Target, a 4Fe-4S dicluster domain-containing protein from Thermoprotei (possibly one domain of it): MSGEITNVISKDNGRFRVNIIIDRCKECGLCVYVCPRRVLRISNRINKLGYRTVEPAHIERCIGCRSCEYVCPDFAIFIEVVKK
Binder, a 94-residue minibinder, as it stands at the outset: GLERELDEDERAFREIKREVERSDEGLEYLEEKLYLMLDNIHDIMKDAMKLLRSASPSERAEYDRFIQRLMRFIMEVKRLYREVMRKIEARNNQ

In silico complex, binder last:
Amino acid sequence: MSGEITNVISKDNGRFRVNIIIDRCKECGLCVYVCPRRVLRISNRINKLGYRTVEPAHIERCIGCRSCEYVCPDFAIFIEVVKK
Amino acid sequence: GLERELDEDERAFREIKREVERSDEGLEYLEEKLYLMLDNIHDIMKDAMKLLRSASPSERAEYDRFIQRLMRFIMEVKRLYREVMRKIEARNNQ
Repeated sequence: MSGEITNVISKDNGRFRVNIIIDRCKECGLCVYVCPRRVLRISNRINKLGYRTVEPAHIERCIGCRSCEYVCPDFAIFIEVVKK
Repeated sequence: GLERELDEDERAFREIKREVERSDEGLEYLEEKLYLMLDNIHDIMKDAMKLLRSASPSERAEYDRFIQRLMRFIMEVKRLYREVMRKIEARNNQ
């Protein structure tokens, strides 16, 4: 019944959007480690799996490099280019 | 240790890759094996990140190199996983 709803955190800075599929994140911290601009941090939000999910704490710093997307073993984070 | 665990996963991955190249049979089984492999890598990464956070300056370069190796492997596994998913989707849309 409720399994159809996917909770996604999205923030953008007018050029790039960071999307986190909350219930896929398993708190490994790799995306925080690789981000060259320190956009991301582990939050206090607990997802359905019992993990603290990552959040885009400083979205203004995002340059759209997609390193976080490429390294996530859980397919929990992806980057979009914001169209005007 | 973590290096041995990664060595084992890399060997298993190479066999899965060869199976995908050999035929389009057993795709769902191969998809499941790749997904479980990513789960195993997640555990290795958590432990590696914990070691990095507590690393002395002399240990940091070694742990950084291991994490870079993990990152490259994750990308390879994800690429093959997406390829397998593409094949399943194409078959199901025929």

Proteins of this family typically hold two iron–sulfur clusters through cysteines. The site on the target combines helical residues (Leu30, Tyr33, Val34, Glu69, Tyr70, Val71) with loop residues (Lys26, Glu27, Cys28, Gly29, Tyr51, Cys72, Pro73, Asp74, Phe75). It is largely greasy and aromatic, with a positive charge at Lys26, negative charges at Glu27, Glu69 and Asp74, and exposed backbone.

The binder meets it with its second and third helices. On helix 2, Leu38 packs against target Pro73 and Phe75, Asp39 forms a salt bridge with Lys26, and His42 hydrogen-bonds to the backbone of Lys26 while resting on Lys26 and Cys28. Further along, Met45 touches Cys28 and Leu30, Lys46 covers Cys28, and Met49 and Leu52 reach Tyr33. On helix 3, Asp64 hydrogen-bonds to Tyr33, and Ile67 packs on the same ring. Met71 sits among Leu30, Tyr33, Val34 and Val71; Ile74 meets Val71 and Pro73; Met75 meets Tyr70. Lys78 hydrogen-bonds to the backbone of Glu69 and Cys72 and packs on Cys72 and Phe75, which Tyr81 also touches.

Every structure and every effect on binding given here is computed by a predictive model, not measured in a laboratory. Each mutant is compared with the current lead, the best design up to that point.

Leu38, on binder helix 2, packs on target Pro73 and Phe75. Describe the change in predicted affinity resulting from Leu38→Tyr.

Prediction: Predicted affinity falls, and by a large margin. The model finds no dependable placement for the mutant, so its new contacts cannot be read. A likely reason is size: tyrosine is bulkier than leucine and carries a polar hydroxyl into a greasy contact. The starting design remains the current lead.

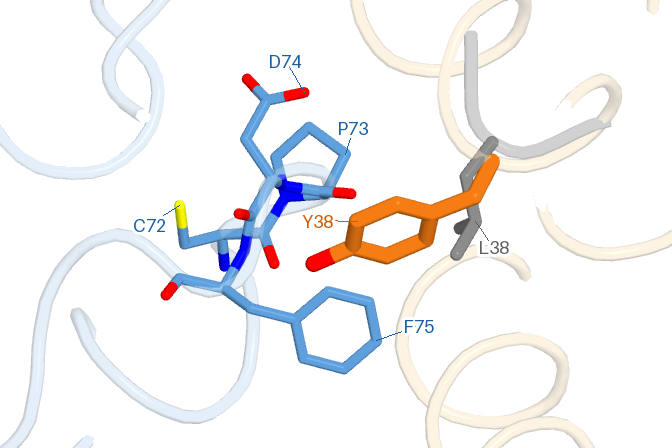
Leu38→Tyr laid onto the earlier design's pose, with the old side chain gray, the new one orange, and target residues Cys72, Pro73, Asp74 and Phe75 blue. Each close-up shows one of several predicted models, with close polar atoms joined by dashes; the text goes by what most predictions agree on, which may be fewer bonds.

The next mutant carries three substitutions: Glu32→Met on helix 2, His42→Arg on helix 2, and Pro57→Gly in the loop. Glu32 and Pro57 have no steady contact with the target; His42 hydrogen-bonds to the backbone of Lys26 and packs on Lys26 and Cys28. Would the trio leave the binder binding the target any differently from the current lead?

Prediction: Yes, far more strongly. Arg42 forms a salt bridge with target Asp74 and packs on Lys26, Cys28, Pro73 and Asp74, despite lying near the like charge of Lys26. Binder Tyr35 now packs on Phe75, and Lys46 hydrogen-bonds to the backbone of Lys26, while Met45 lets go of Cys28. Met32 and Gly57 still touch nothing on the target. The new charge pairing probably helps, but the three changes arrive together and their shares are not separated here. All three are carried forward in the new current lead.

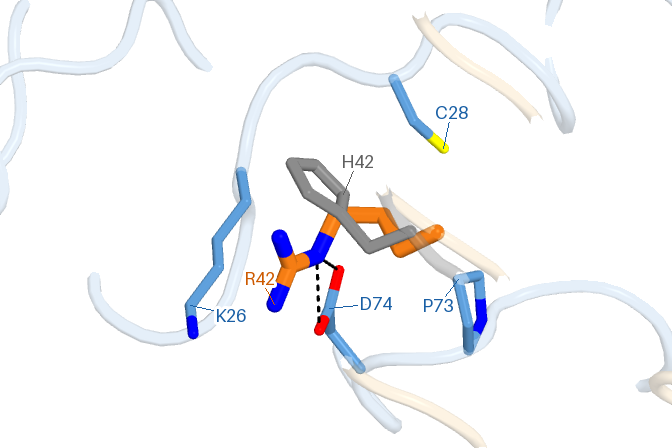
His42→Arg, shown with target residues Lys26, Cys28, Pro73 and Asp74.

Met71, on helix 3, packs on target Leu30, Tyr33, Val34 and Val71. Sort Met71→Phe into one of three bins: stronger binder, weaker binder, or no change.

Prediction: Weaker binder, by a wide margin. Phe71 keeps only Val34 of the four contacts, and binder Tyr35 and Met75 lose their hold on Phe75 and Val71. Perhaps a rigid ring fits this pocket less readily than methionine's flexible chain. Met71 stays.

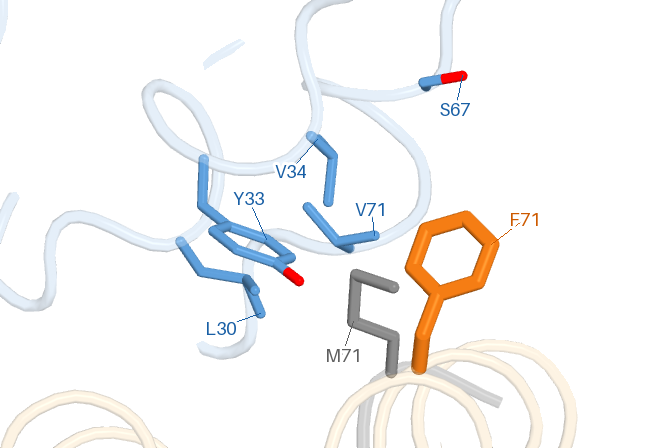
Met71→Phe, shown with target residues Leu30, Tyr33, Val34, Ser67 and Val71.

Ser54 lies on helix 2, without steady contact with the target. Tag the Ser54→Thr variant with one of: better, worse, tie.

Prediction: Tie. Thr54 does not reach the target either. Tyr35 loses its contact with Phe75, yet the predicted strength hardly moves. The likely reason is that one small polar residue replaces another away from the interface. The current lead keeps Ser54.

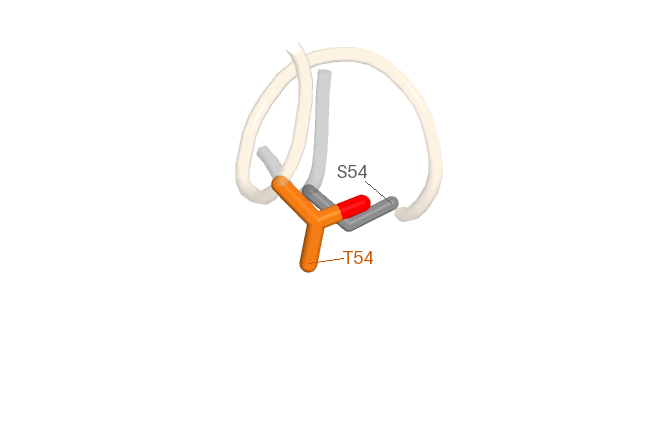
Ser54→Thr, with no target residue close enough to be drawn.

Arg42 now pairs with target Asp74 and packs on Lys26, Cys28, Pro73 and Asp74. Will the target be bound less tightly after Arg42→Tyr?

Prediction: Yes, far less tightly. The mutant's pose is too uncertain to yield contacts. Tyrosine is aromatic but uncharged, so it cannot replace the salt bridge to Asp74, which plausibly accounts for part of the loss. Arg42 is retained.

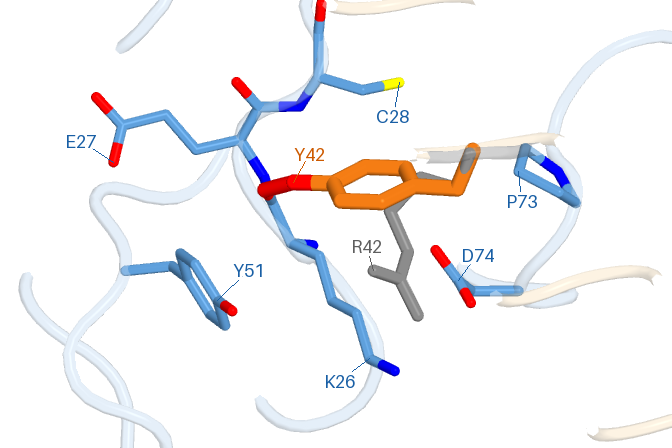
Arg42→Tyr, shown with target residues Lys26, Glu27, Cys28, Tyr51, Pro73 and Asp74.

Three substitutions come together next: Lys46→Leu and Met49→Ile on helix 2, and Asp64→Leu on helix 3. Lys46 hydrogen-bonds to the backbone of target Lys26 and packs on Cys28; Met49 packs on Tyr33; Asp64 hydrogen-bonds to Tyr33. Is this combination harmful or helpful to the complex with the target?

Prediction: Harmful, severely so. The interface is no longer predicted with confidence. Leucine can form neither side-chain hydrogen bond, which may contribute, but this mutant alone cannot say which substitution does the damage. None is kept.

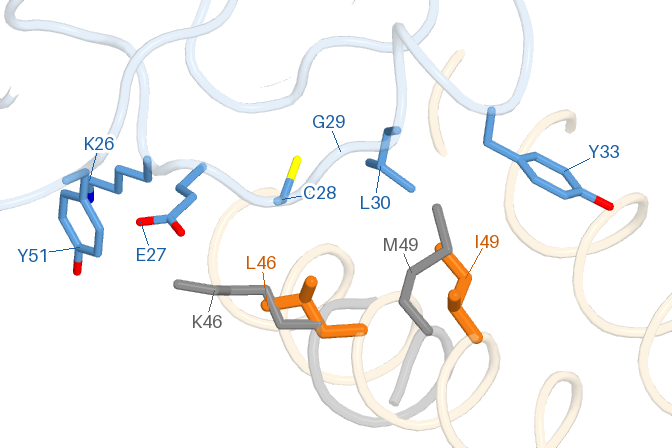
Lys46→Leu and Met49→Ile, shown with target residues Lys26, Glu27, Cys28, Gly29, Leu30, Tyr33 and Tyr51.

Now take one of those substitutions by itself. Lys46 still makes its hydrogen bond to the backbone of Lys26 and its contact with Cys28. Describe the change in predicted affinity resulting from Lys46→Leu.

Prediction: Predicted affinity falls sharply. Leu46 still packs on target Cys28, but the hydrogen bond is gone, as is Tyr35's contact with Phe75. Losing lysine's polar, charged end is a plausible cause. This substitution is therefore damaging enough on its own, though the previous mutant's other two changes remain unjudged. Lys46 stays.

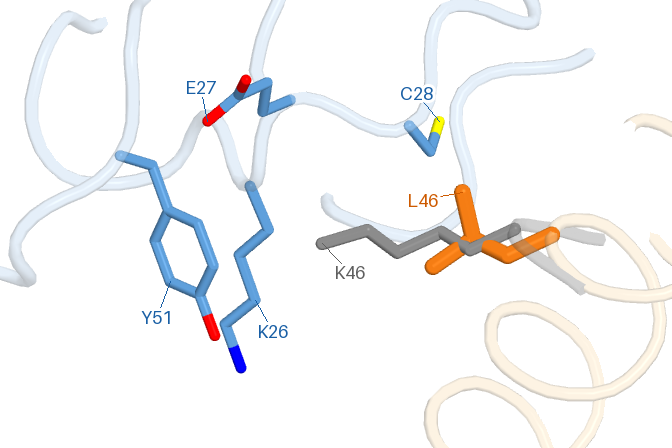
Lys46→Leu, shown with target residues Lys26, Glu27, Cys28 and Tyr51.

Position 42 returns to its original residue while Met32 and Gly57 stay in place. Arg42 holds Asp74 by a salt bridge and packs on Lys26, Cys28, Pro73 and Asp74. Would Arg42→His leave the binder binding the target any differently from the current lead?

Prediction: Yes, much more weakly. His42 hydrogen-bonds to Asp74 but packs only on Lys26. Met45 regains Cys28, while Lys46 loses its hydrogen bond to Lys26 and Lys78 its packing on Cys72. Histidine is shorter than arginine and often uncharged, so it probably makes a poorer partner for Asp74. The comparison also isolates position 42: arginine there accounts for much of the gain predicted for the earlier trio. The lead keeps it.

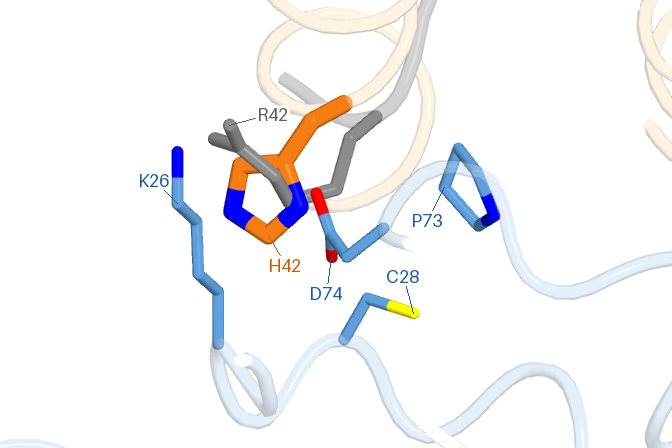
Arg42→His, shown with target residues Lys26, Cys28, Pro73 and Asp74.

Gln68, on helix 3, only grazes target Tyr33. Sort Gln68→Leu into one of three bins: stronger binder, weaker binder, or no change.

Prediction: No change. Leu68 makes no steady contact, and Tyr35 and Met75 lose theirs with Phe75 and Val71. The side chain had little to lose at this edge, which probably explains the small effect. Gln68 remains in the lead.

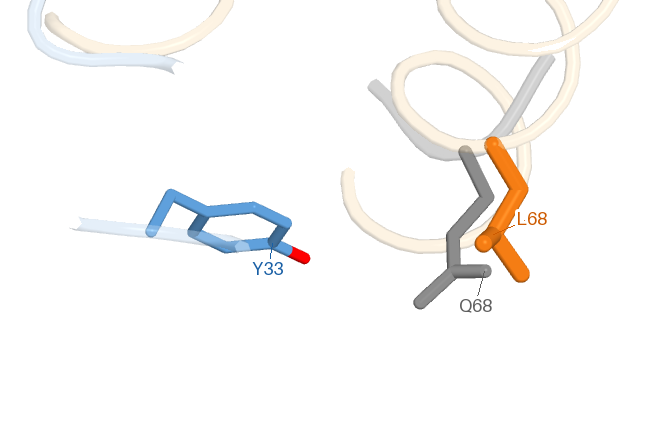
Gln68→Leu, shown with target residue Tyr33.

Lys78, on helix 3, hydrogen-bonds to the backbone of target Glu69, Tyr70 and Cys72, and packs on Cys72 and Phe75. Tag the Lys78→Ser variant with one of: better, worse, tie.

Prediction: Worse, by a large margin. No trustworthy arrangement of the mutant emerges. Serine is polar but much shorter than lysine and uncharged, so it probably cannot span the same set of contacts. Lys78 is kept.

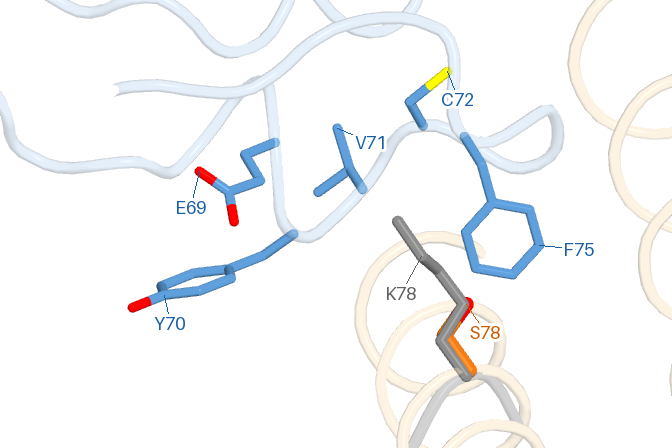
Lys78→Ser laid onto the earlier design's pose, shown with target residues Glu69, Tyr70, Val71, Cys72 and Phe75.

This mutant combines Met49→Gln and Leu52→Phe on helix 2 with Lys78→Phe on helix 3. Met49 packs on target Tyr33, Leu52 just brushes it, and Lys78 makes the backbone hydrogen bonds and packing described above. Will the target be bound less tightly after all three?

Prediction: Yes, far less tightly. The model cannot settle on an interface. Phenylalanine has no polar group to replace lysine's hydrogen bonds, a probable contributor given the harm from serine at the same position. The effects of Gln49 and Phe52 cannot be separated. The lead is unchanged.

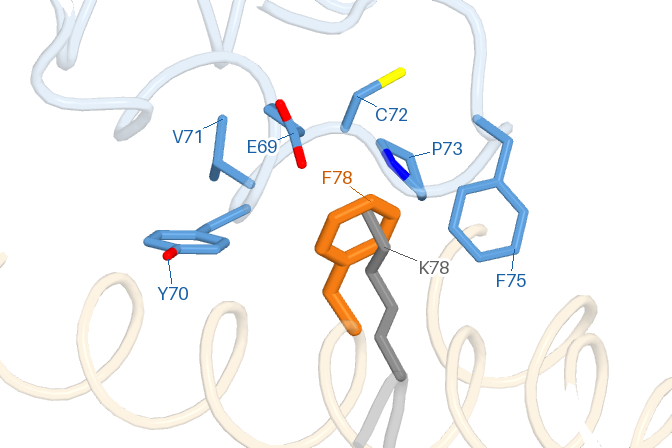
Lys78→Phe, shown with target residues Glu69, Tyr70, Val71, Cys72, Pro73 and Phe75.

Another triple mutant brings Tyr35→Asn and Leu38→Thr on helix 2 and Ile74→Val on helix 3. Tyr35 packs on target Phe75, Leu38 on Pro73 and Phe75, and Ile74 on Val71 and Pro73. Is this set harmful or helpful to the complex with the target?

Prediction: Harmful, by a wide margin. The pose is unreliable, leaving no new contacts to interpret. All three changes shrink side chains, and two also make them more polar, so weaker greasy packing is a reasonable inference. Nothing here shows which matters most. The lead retains all three original residues.

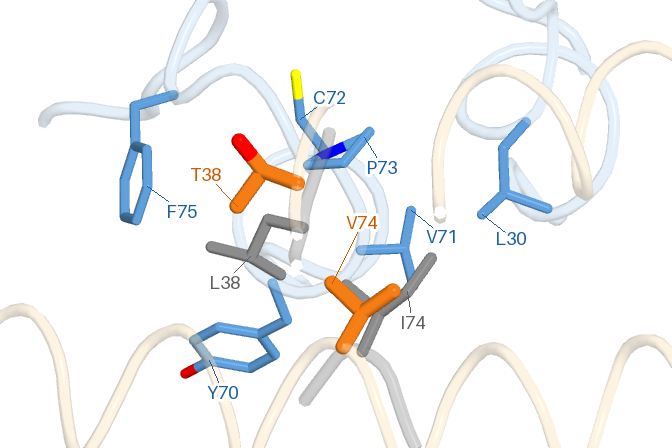
Ile74→Val and Leu38→Thr, shown with target residues Leu30, Tyr70, Val71, Cys72, Pro73 and Phe75.

Arg82, near the end of helix 3, makes only marginal contact with target Phe75. Describe the change in predicted affinity resulting from Arg82→Leu.

Prediction: Predicted affinity holds steady. Leu82 now packs on Phe75, as suits a greasy side chain beside an aromatic ring, but Tyr35 loses its contact with that same residue. The gain and loss may roughly cancel. Arg82 stays.

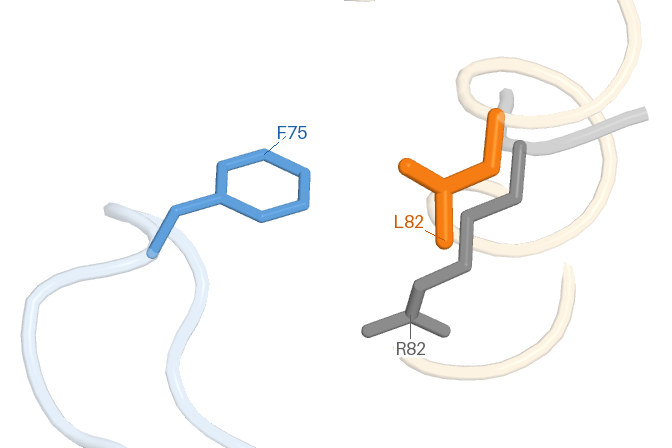
Arg82→Leu, shown with target residue Phe75.

Asp64, on helix 3, hydrogen-bonds to target Tyr33. Would Asp64→Asn leave the binder binding the target any differently from the current lead?

Prediction: No, essentially no differently. Asn64 also hydrogen-bonds to Tyr33. The two side chains are nearly the same size, and the result suggests that the negative charge matters little here. The lead keeps Asp64.

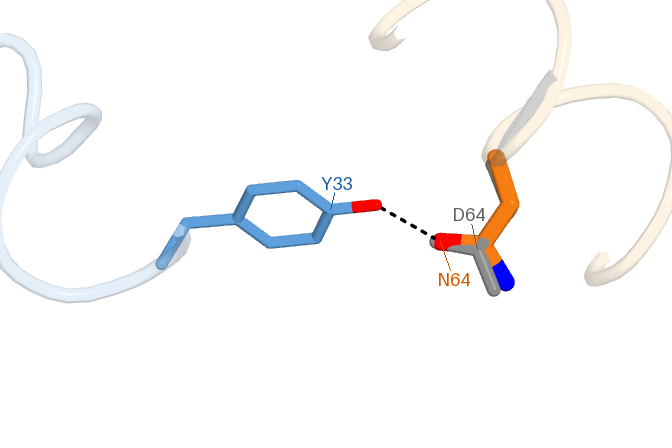
Asp64→Asn, shown with target residue Tyr33.

Met49, on helix 2, packs on target Tyr33. Sort Met49→Leu into one of three bins: stronger binder, weaker binder, or no change.

Prediction: Stronger binder, by a clear margin. Leu49 packs on Gly29 as well as Tyr33, although Tyr35 gives up Phe75. A compact, branched greasy side chain may simply suit this patch better than a long, flexible one. Leu49 is carried forward in the new current lead.

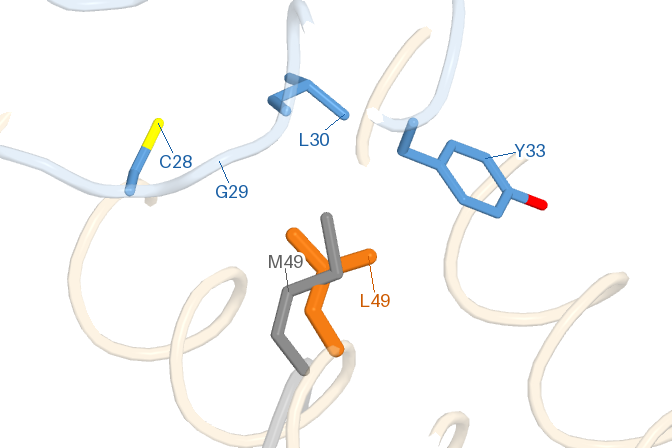
Met49→Leu, shown with target residues Cys28, Gly29, Leu30 and Tyr33.

Three helix 2 substitutions are now made in that lead: Leu38→Ile, Arg42→Asp and Lys46→His. Leu38 packs on target Pro73 and Phe75; Arg42 pairs with Asp74 and packs on Lys26, Cys28, Pro73 and Asp74; Lys46 packs on Cys28. Tag the triple variant with one of: better, worse, tie.

Prediction: Worse, and by a large margin. The predicted complex loses its definition. Aspartate reverses the charge at position 42 and would tend to repel target Asp74, which probably hurts, but the separate contributions remain unknown. The lead stands.

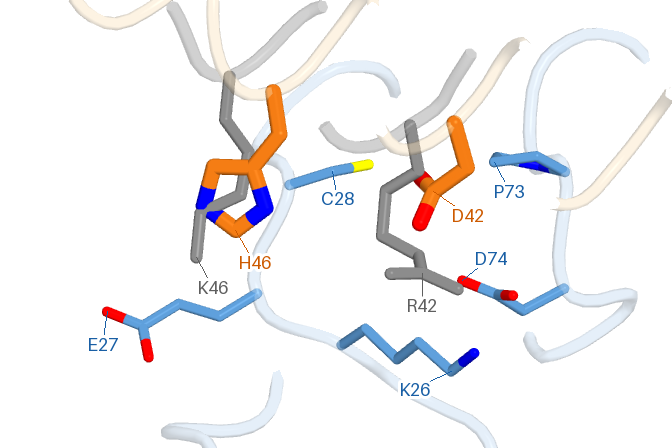
Arg42→Asp and Lys46→His, shown with target residues Lys26, Glu27, Cys28, Pro73 and Asp74.

Met45, on helix 2, packs on target Leu30. Will the target be bound less tightly after Met45→Ser?

Prediction: No, more tightly, by a clear margin. Ser45 still touches Leu30, and neighboring Leu49 now reaches it too, while Lys78 loses its packing on Cys72. The smaller serine may leave room for Leu49 to settle closer. Ser45 joins the new current lead.

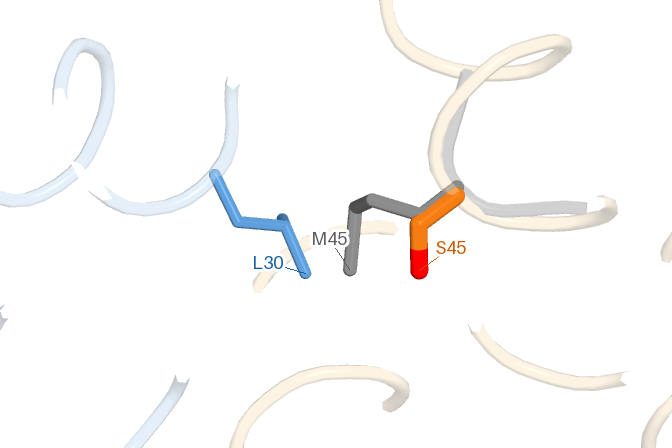
Met45→Ser, shown with target residue Leu30.

Met71→Phe comes up again, this time alongside Leu49 and Ser45. Met71 packs on target Leu30, Tyr33, Val34 and Val71. Is the substitution harmful or helpful to the complex with the target?

Prediction: Harmful, plainly, though less drastically than in the earlier lead. Phe71 touches all four of the same target residues, while Ile74 loses Pro73. The contacts alone do not account for the full drop; a stiff ring fitting less comfortably than methionine remains a possibility. Met71 stays.

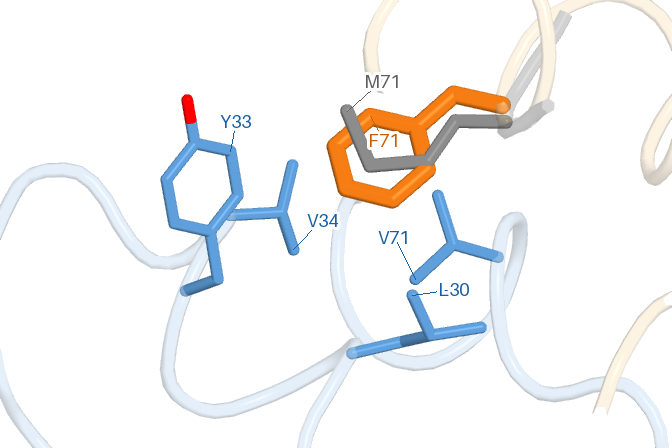
Met71→Phe in the later lead, shown with target residues Leu30, Tyr33, Val34 and Val71.

Leu49 now packs on target Gly29, Leu30 and Tyr33. Describe the change in predicted affinity resulting from Leu49→Ser.

Prediction: Predicted affinity falls steeply. Ser49 merely skims Cys28, and Lys78's renewed packing on Cys72 does not make up for it. Serine is probably too small and too polar to replace leucine's greasy contacts. Leu49 is retained.

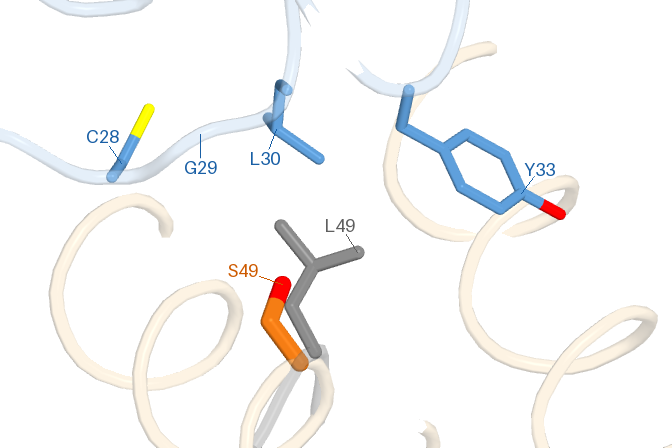
Leu49→Ser, shown with target residues Cys28, Gly29, Leu30 and Tyr33.

The best design overall is therefore the lead carrying Glu32→Met, His42→Arg, Pro57→Gly, Met49→Leu and Met45→Ser. It is predicted to bind far more strongly than the starting design, with a confidently modelled interface; whether it binds in reality is unknown. Its sequence: GLERELDEDERAFREIKREVERSDEGLEYLEMKLYLMLDNIRDISKDALKLLRSASGSERAEYDRFIQRLMRFIMEVKRLYREVMRKIEARNNQ

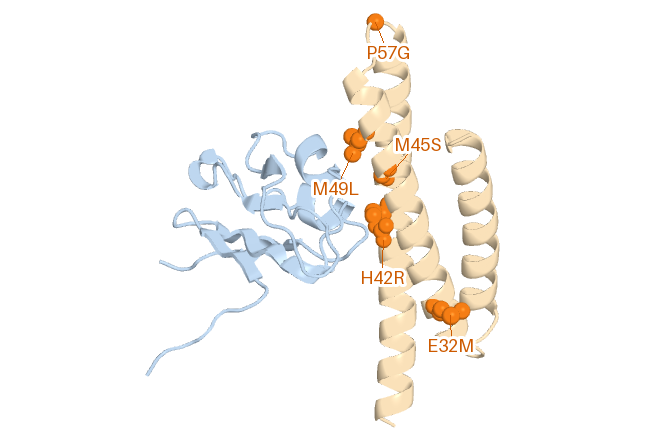
The whole final complex, with the target pale blue, the binder pale orange, and the side chains that differ from the start shown as orange spheres.

What does this target want from a binder? The predictions favor two anchored, positively charged positions. At 42, arginine pairs with target Asp74 and packs along the loops; histidine and tyrosine each cost a great deal, and aspartate appears only in a failed combination. At 78, lysine reaches the backbone around Glu69, Tyr70 and Cys72; serine is far too little, and phenylalanine fares badly in company with other changes. Lysine is also favored at 46, where leucine alone is very costly. Its hydrogen bond cannot be the whole explanation, because later leads do well without it.

Between these anchors, the site favors greasy side chains of the right shape. Leucine is best of those tried alone at 49, ahead of methionine and far ahead of serine; isoleucine and glutamine were tried there only alongside other changes. Methionine outperforms phenylalanine at 71 in both settings. Leucine at 38 should not become tyrosine, while threonine and isoleucine there remain unresolved. More grease is not always better: at 45, small serine beats methionine.

At 64, aspartate and asparagine serve equally well, each hydrogen-bonding to Tyr33. Positions 54, 68 and 82 tolerate the single changes tried, so they offer little leverage. Asp39, which pairs with target Lys26, was never varied, so its importance is an expectation from charge alone. The predictions advise against removing the charged anchors, forcing bulky rings into the packed positions, or trimming leucine 49 to a small polar residue.